# Mutating a minibinder against a FadR family regulator

The target was a FadR family transcriptional regulator from Coriobacteriales.

Target sequence: MQQMILSGELKAGDRLPSQRELARETKVSLSVVNAGITNLADRGFVRIEPRQGVYVADIARDGNIQTLVSMLDYTSTALDTSLLEPIISFRKALEPQIVRGACEHAAEDELDRIDAVVQKMEEASDETLPELTFDFHHEVEIASGNMVYSMLANTFKDIYISFFRATQAYYHPERSLPFFRHMADLIREGDAEGAVAAQMKEFSVWLEAMPKKTNA

Starting binder: MSRSSRNSAERAFFEAMISLMKKEAEELLEEVEESGGDDDEDEEKAKDLLRFYLFLAAFFRKPRRR

Structure prediction before any mutation:
């Protein structure tokens, strides 16, 4: 198993050995090599250029949703937080539009589901609140009328729940539960400006409660 | 977005690729064993894929010297 370690660091755009070279080096069939390379390409880790070769993909230019899912699976298992900030930043940018959409579009049964989650949250232990917090946001996303929000939330579910669990140490559920009730009421009333303002205020309160990073 | 966040994502990208290759090879071996283990051809394909992925993982894990 001690293969020659290539000098230098692989980067986006670097060329892999040919599939024939890989088959020779590993002593496996060309069809196995092709299957493996095709799987990596489908997941956005390599880019196959016909007649030129196979190249390391660039995350931003070549990555797709399968790349992101694979990275989420790794970071969740390895307790790696490198995707946390980007995904939370993405959520913060979308949240005003999501709550506005819910105020403007929610059906009565969707409003009832939001209220039901808040009721469960008010009765829940700290152990179950992170998952219920995800459920609250997910029902609001469904009520917004744009299914892409809720589908992406499901994709990020585990990292969101981990984030909510980690923040309980700094922002106790007793303080946050009135917010969820208030937001559910604003959405039922159709008060889009109030809901957006309440969401932005909650982000600010939460941010003030979080530990401050040492200046680097 | 900071450059620190981008560098962390690039590291996670390579580690996720390596992790994916190992996980898929291991899962294939488990499926062959659970289905009775009587098909030697399926077992050899799984072992070959594992060998290929381990070679690629080593290829991607470059030393940091230079």
């Amino acid at each position: 198993m001690q293969q020659m370690i290539l000098s230098g660091e692989l980067k986006a755009g670097d060329r892999l050995p040919s599939q024939r070279e890989l088959a020779r080096e590993t002593k496996v069939s060309l069809s196995v090599v092709n299957a493996g390379i095709t799987n990596l390409a489908d997941r956005g880790f390599v880019r196959i250029e016909p007649r030129q070769g196979v190249y390391v993909a660039d995350i931003a230019r070549d990555g797709n949703i399968q790349t992101l899912v694979s990275m989420l699976d790794y970071t969740s298992t390895a307790l790696d937080t490198s995707l946390l900030e980007p995904i939370i930043s993405f959520r913060k940018a979308l949240e005003p539009q999501i709550v506005r959409g819910a105020c403007e579009h929610a059906a009565e049964d969707e409003l009832d589901r939001i209220d039901a989650v808040v009721q469960k949250m008010e009765e829940a232990s700290d152990e179950t609140l992170p998952e219920l917090t995800f459920d609250f946001h997910h029902e609001v996303e469904i009520a917004s009328g744009n299914m892409v929000y809720s589908m992406l939330a499901n994709t990020f579910k585990d990292i969101y729940i981990s984030f909510f669990r980690a923040t309980q140490a700094y922002y106790h559920p007793e303080r946050s539960l009135p917010f969820f009730r208030h937001m559910a009421d604003l959405i039922r009333e159709g008060d889009a400006e109030g809901a957006v303002a309440a969401q932005m205020k909650e982000f600010s309160v939460w941010l003030e409660a979080m530990p401050k990073k040492t200046n680097a | 977005m900071s450059r620190s966040s981008r560098n962390s994502a690039e590291r996670a990208f390579f580690e996720a690729m390596i992790s994916l290759m190992k996980k898929e090879a291991e899962e294939l071996l488990e499926e062959v064993e659970e289905s009775g283990g009587d098909d030697d051809e399926d077992e050899e394909k799984a072992k070959d894929l594992l060998r290929f992925y381990l070679f690629l993982a080593a290829f991607f894990r470059k030393p940091r010297r230079r």

All structures and binding effects described here were computed, and none was measured experimentally.

## Ala16 to Tyr, Phe52 to Leu

Mutating binder Ala16 to Tyr and Phe52 to Leu reduced predicted binding. Ala16, in helix 1, had rested against target Phe45, Met71 and Tyr74, and Phe52, in helix 2, against target Leu22, Val33, Gly36 and Ile37. The mutant could not be placed reliably, so crowding at 16 and underfilling at 52 remained guesses.

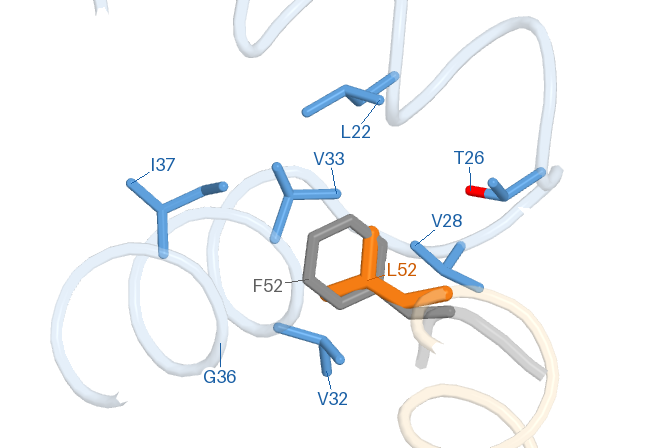
Binder Phe52 to Leu is shown with the old side chain gray, the new one orange, and target residues including Val33 and Ile37 blue. Dashes in these pictures mark polar contacts in a single prediction; the text follows the consensus of the predictions, so the two can differ.

## Leu20 to Phe, Asp48 to Glu

Leu20 to Phe with Asp48 to Glu greatly increased predicted affinity. In helix 1, Phe20 kept target Arg43 and Phe45 and also reached Leu40. In helix 2, Glu48 stayed against target Val28 and Val32 and added hydrogen bonds to Ser29, including its backbone. Extra reach plausibly helped at either site, although binder Glu24 lost its salt bridge to target Arg43. This mutant became the running best.

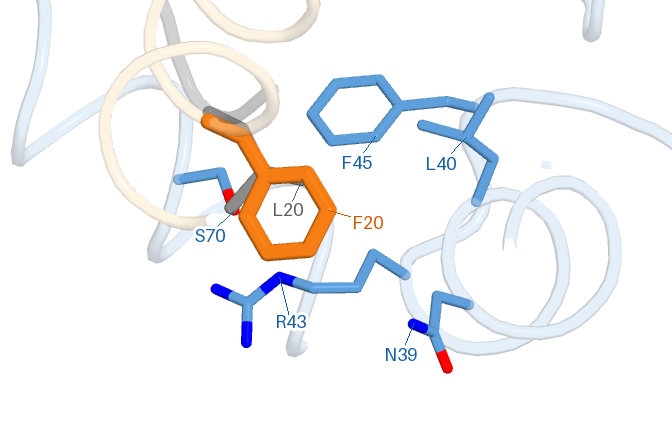
Binder Leu20 to Phe is shown beside target Leu40, Arg43 and Phe45.

## Glu10 to Val, Leu56 to Ile

Glu10 to Val with Leu56 to Ile came out behind in the prediction. Binder Glu10 had leaned on target Ile59, which the shorter valine only grazed. Either side chain at 56 merely brushed target Leu22 and Leu40. Both replacements were beta-branched, which may have suited the helices poorly.

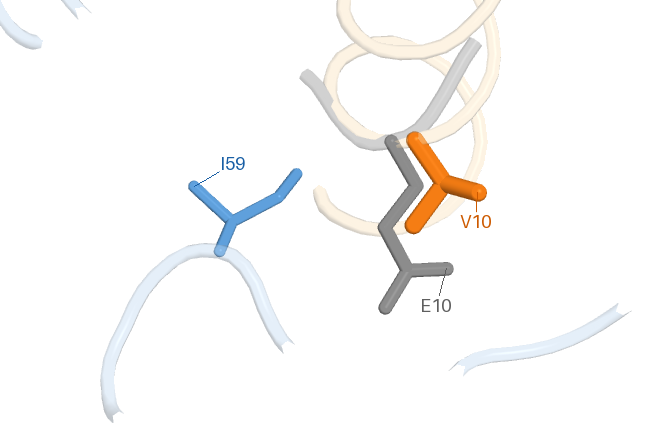
Binder Glu10 to Val appears next to target Ile59.

## Phe13 to Val, Phe55 to Lys

With Phe13 to Val and Phe55 to Lys, the modelled interface deteriorated sharply. Binder Phe13 had nestled among target Phe45, Ala57, Ile59, Thr67 and Met71, whereas valine reached only Ile59 and Met71. Lys55 kept target Thr26 but lost Met1 and Glu25, forming no salt bridge. Lost aromatic packing was a likely cause.

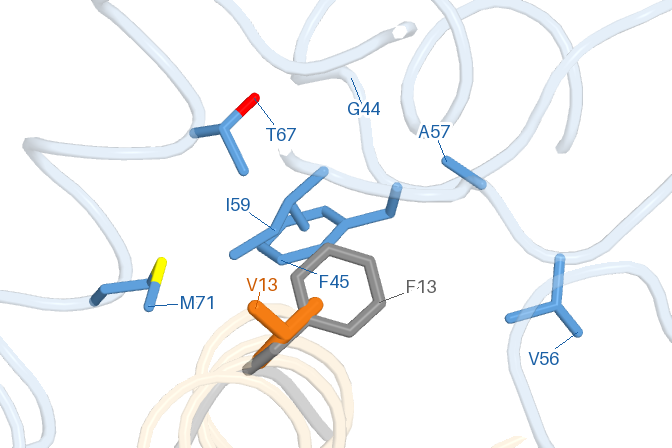
Binder Phe13 to Val is drawn among target Phe45, Ile59 and Met71.

## Phe13 to Tyr, Ala16 to Phe, Phe20 to Leu

Combining Phe13 to Tyr, Ala16 to Phe and Phe20 to Leu greatly reduced predicted binding. All three binder positions had met target Phe45 from one face of helix 1. No dependable pose emerged to distinguish a buried hydroxyl at 13, crowding at 16 or lost reach at 20 as the cause.

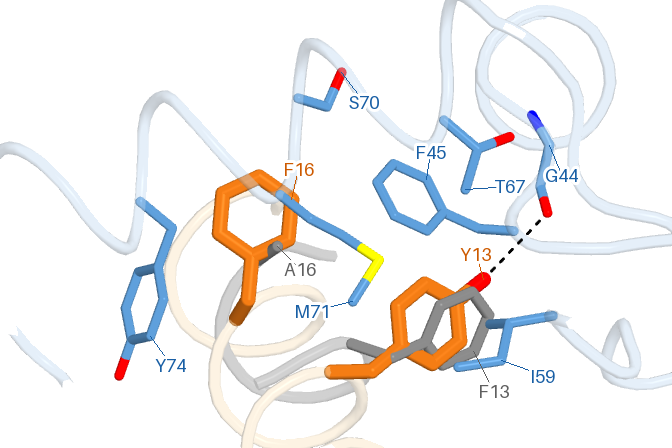
Binder Phe13 to Tyr and Ala16 to Phe appear with target Phe45, Met71 and Tyr74.

## Arg6 to Lys, Phe52 to Tyr

Arg6 to Lys with Phe52 to Tyr was expected to hurt badly. Neither residue at binder position 6 held a lasting contact. Tyr52 hydrogen-bonded to the backbone of target Val33 and traded target Leu22 and Ile37 for Val28 and Val32. The hydroxyl seemed to displace the ring from its hydrophobic seat.

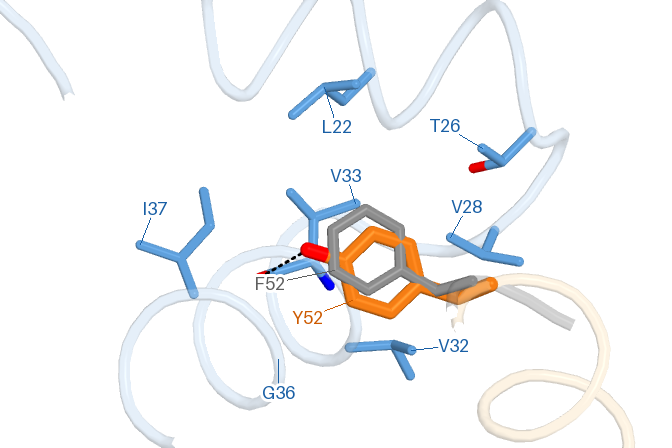
Binder Phe52 to Tyr is shown near target Leu22, Val33 and Ile37.

## Phe59 to Tyr, Arg64 to Leu

Phe59 to Tyr with Arg64 to Leu left predicted binding essentially unchanged. In helix 2, Tyr59 kept target Leu10 and Pro17 but lost Met1 and Ile5. In the binder's tail, Leu64 gave up target Gly8 and Glu9. Those lost contacts appeared dispensable here, and neither mutation was kept.

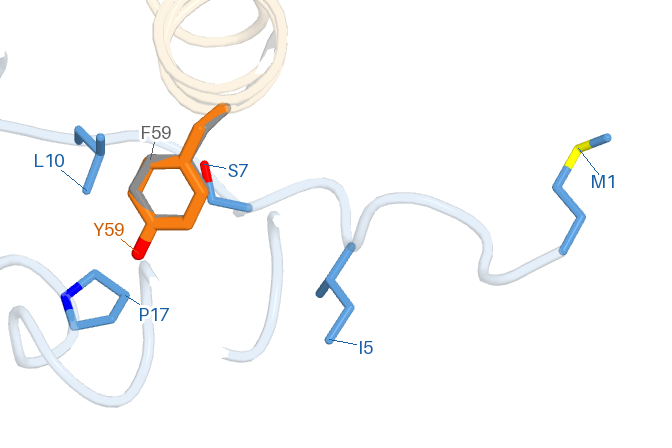
Binder Phe59 to Tyr appears beside target Leu10 and Pro17.

## Met1 to Lys, Lys45 to Met

Met1 to Lys with Lys45 to Met came out about level in the prediction. Binder position 1 lost a glancing contact with target Pro86, while position 45 still only skimmed target Val32. Both seemed too peripheral to matter, and the running best stood.

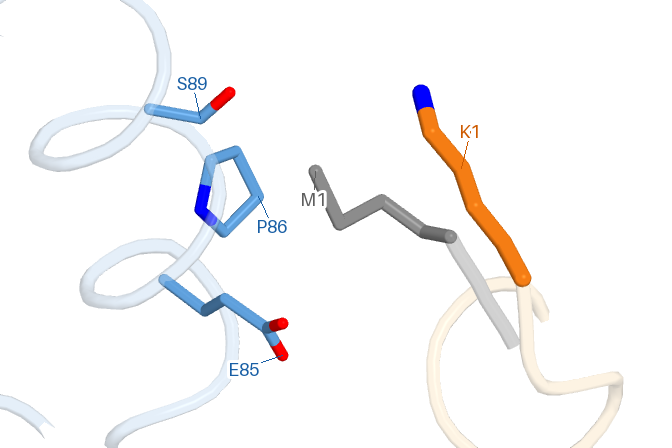
Binder Met1 to Lys is drawn with target Glu85, Pro86 and Ser89.

## Phe52 to Met, Phe59 to Leu

After Phe52 to Met and Phe59 to Leu, predicted affinity decreased. Binder Met52 retained target Val33 and Gly36 but missed Leu22 and Ile37. Leu59 kept target Leu10 and Pro17, exchanging Met1 and Ile5 for Leu6. Both replacements were hydrophobic, suggesting that shape also mattered.

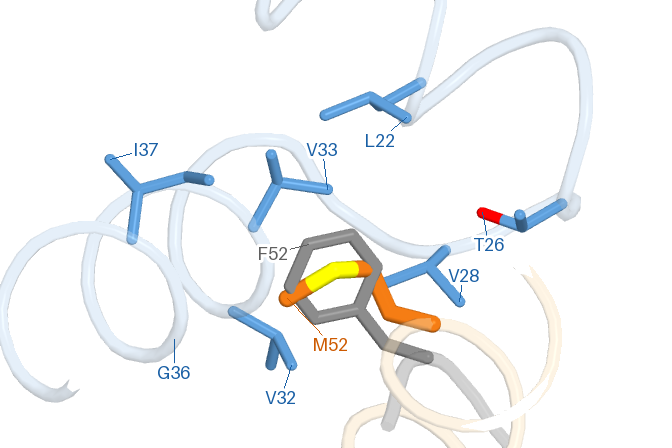
Binder Phe52 to Met is shown with target Val33, Gly36 and Ile37.

## Glu48 to Val, Arg64 to His

Glu48 to Val with Arg64 to His fell far behind in the prediction. Binder Val48 still touched target Val28 and Val32, but its side chain could not hydrogen-bond to Ser29. His64 lost target Gly8 and Glu9. Since the Leu64 mutant had tolerated that loss, position 48 was the likelier cause.

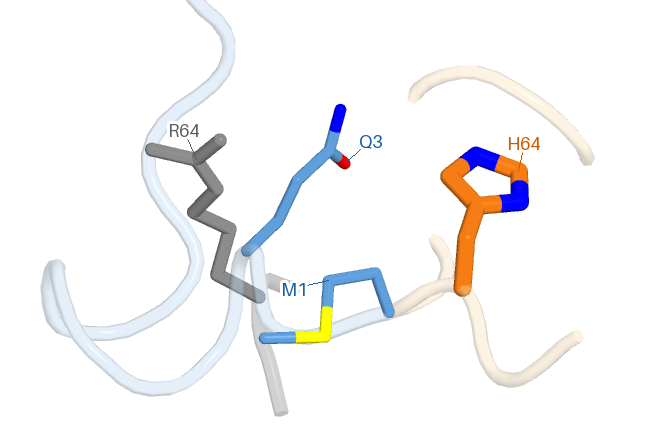
Binder Arg64 to His appears near target Met1 and Gln3, with the old binder overlaid on the new pose.

## Leu56 to Met, Phe59 to Tyr

With Leu56 to Met and Phe59 to Tyr, the modelled interface improved. Binder Met56 settled against target Leu22, which leucine had scarcely reached, while binder Phe52 let go of it. Tyr59 retained target Leu10 and Pro17. The earlier neutral Tyr59 mutant hinted that methionine's flexible reach helped, though it was never tested alone. Both mutations entered the running best.

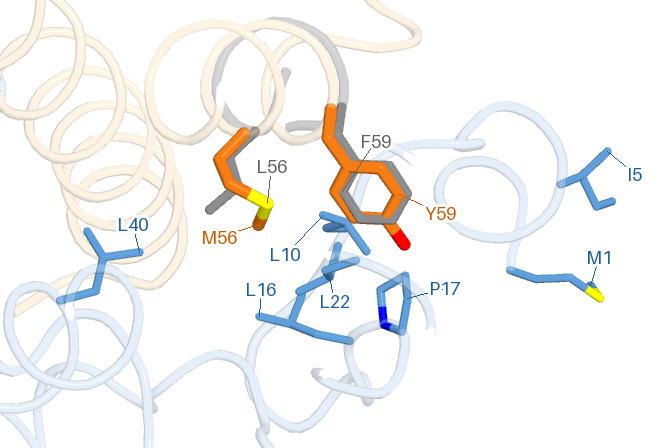
Binder Leu56 to Met and Phe59 to Tyr are drawn with target Leu10, Pro17 and Leu22.

## Ser19 to Phe, Tyr59 to Phe, Pro63 to His

Ser19 to Phe, Tyr59 to Phe and Pro63 to His together improved predicted binding. Binder Ser19 had hardly met target Tyr74, but phenylalanine spread across Asp73, Tyr74 and Thr77. At the end of helix 2, His63 exchanged target Gly8 for Leu6 and Leu10, with a backbone-to-backbone hydrogen bond to Leu10, perhaps enabled by removing proline. Position 59 kept its contacts, and binder Lys23 gained a salt bridge to target Asp73. All three mutations were carried forward, their individual contributions unresolved.

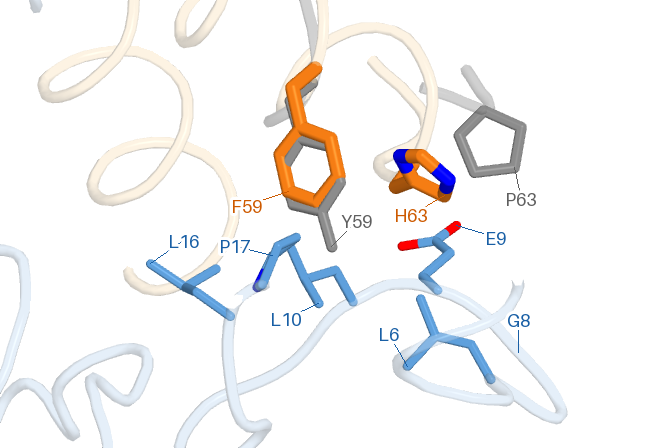
Binder Tyr59 to Phe and Pro63 to His appear beside target Leu6, Leu10 and Pro17.

## Phe52 to His, Tyr53 to Phe

Phe52 to His with Tyr53 to Phe sharply decreased predicted affinity. No trustworthy pose resulted. The pair put a polar ring where the binder had met target Val33, Gly36 and Ile37, and removed the hydroxyl available to target Asn39. Either could have been costly.

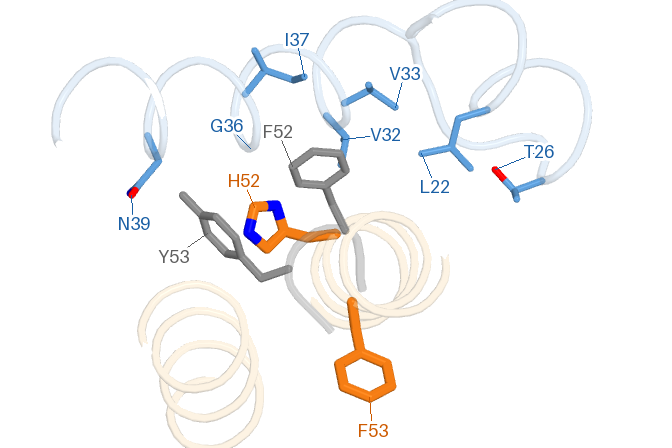
Binder Phe52 to His and Tyr53 to Phe are shown with target Gly36, Ile37 and Asn39.

## Phe14 to Tyr, Met17 to Ala, Arg65 to Ala

Phe14 to Tyr, Met17 to Ala and Arg65 to Ala were together expected to hurt. Binder Tyr14 kept target Val56 and hydrogen-bonded to the backbone of Ala12, but lost Leu10 and Lys11. Ala17 still touched target Phe45, while Ala65 surrendered the salt bridge to target Glu9. The new bond apparently did not repay those losses.

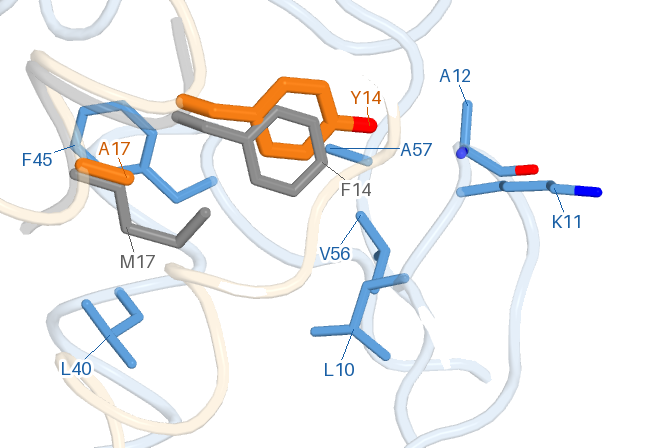
Binder Phe14 to Tyr and Met17 to Ala appear near target Ala12, Phe45 and Val56.

## Phe20 to Leu, Glu48 to Thr

With Phe20 to Leu and Glu48 to Thr, the modelled interface deteriorated greatly. Binder Leu20 no longer reached target Leu40, and Thr48 lost target Val32 and the hydrogen bonds to Ser29. This mirrored the earlier gain at these positions, again suggesting that reach mattered.

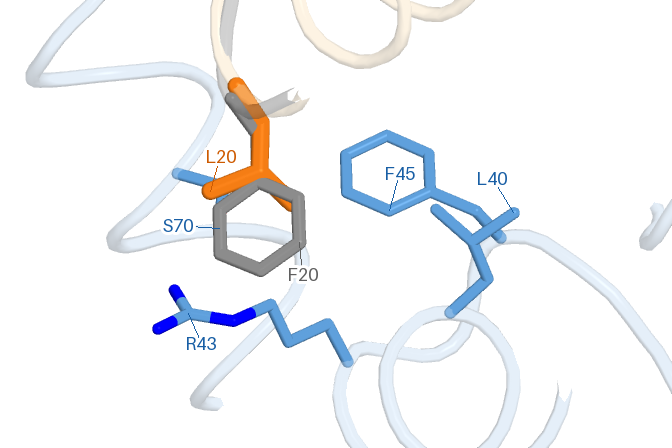
Binder Phe20 to Leu is drawn beside target Leu40, Arg43 and Phe45.

## Met17 to Phe, Lys23 to Tyr, Tyr53 to Leu

Met17 to Phe, Lys23 to Tyr and Tyr53 to Leu came out far behind in the prediction. The binder lost the groups that had paired with target Asp73 and Asn39, and Phe17 may have crowded target Phe45. The pose was too uncertain to confirm any explanation.

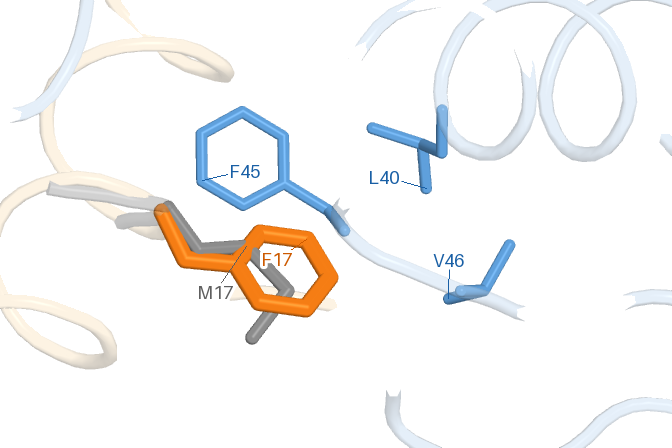
Binder Met17 to Phe is shown with target Leu40, Phe45 and Val46.

## Leu49 to Phe, Phe52 to Ala

Leu49 to Phe with Phe52 to Ala strongly reduced predicted binding. Binder Leu49 had lain against target Val32, and a ring there probably could not replace the one removed from target Val33, Gly36 and Ile37. No reliable pose was available to check this.

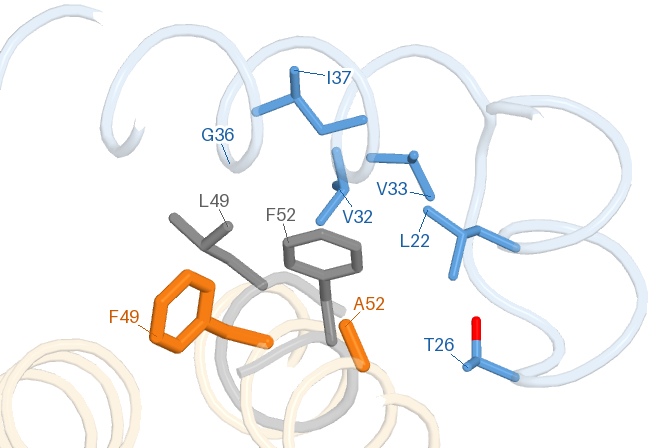
Binder Leu49 to Phe and Phe52 to Ala appear with target Val32, Val33 and Ile37.

## The overall best design

The best design came from the Ser19 to Phe, Tyr59 to Phe and Pro63 to His mutant. It also carried Leu20 to Phe, Asp48 to Glu and Leu56 to Met, with position 59 back at its starting residue. It came out far ahead of the start in the prediction, with a confidently modelled interface.

Final binder: MSRSSRNSAERAFFEAMIFFMKKEAEELLEEVEESGGDDDEDEEKAKELLRFYLFMAAFFRKHRRR

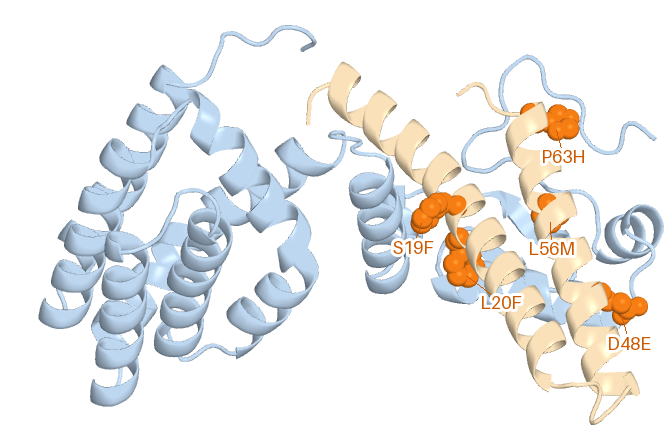
The final complex shows the target in pale blue, the binder in pale orange, and side chains that differ from the start as orange spheres.

## What this target wanted from a binder

The predictions favored a hydrophobic face on helix 1, with binder Phe13, a small Ala16 and Phe20 around target Phe45, Phe14 on target Val56, and Phe19 over target Tyr74. On helix 2, they favored Phe52 against target Val33, Gly36 and Ile37, a flexible Met56 reaching target Leu22, and an aromatic ring at 59 beside target Leu10 and Pro17.

The preferred polar contacts joined a long Glu48 to target Ser29, binder Tyr53 to target Asn39, and the backbone of binder His63 to target Leu10. Basic binder residues paired with target Asp73 and Glu9.

Mutants fared worse in the predictions whenever they replaced binder Phe13 or Phe52, enlarged Ala16 to an aromatic, or shortened Glu48, and new hydroxyl hydrogen bonds did not appear to offset lost packing. Because every mutant combined mutations, these preferences for individual positions remained inferences.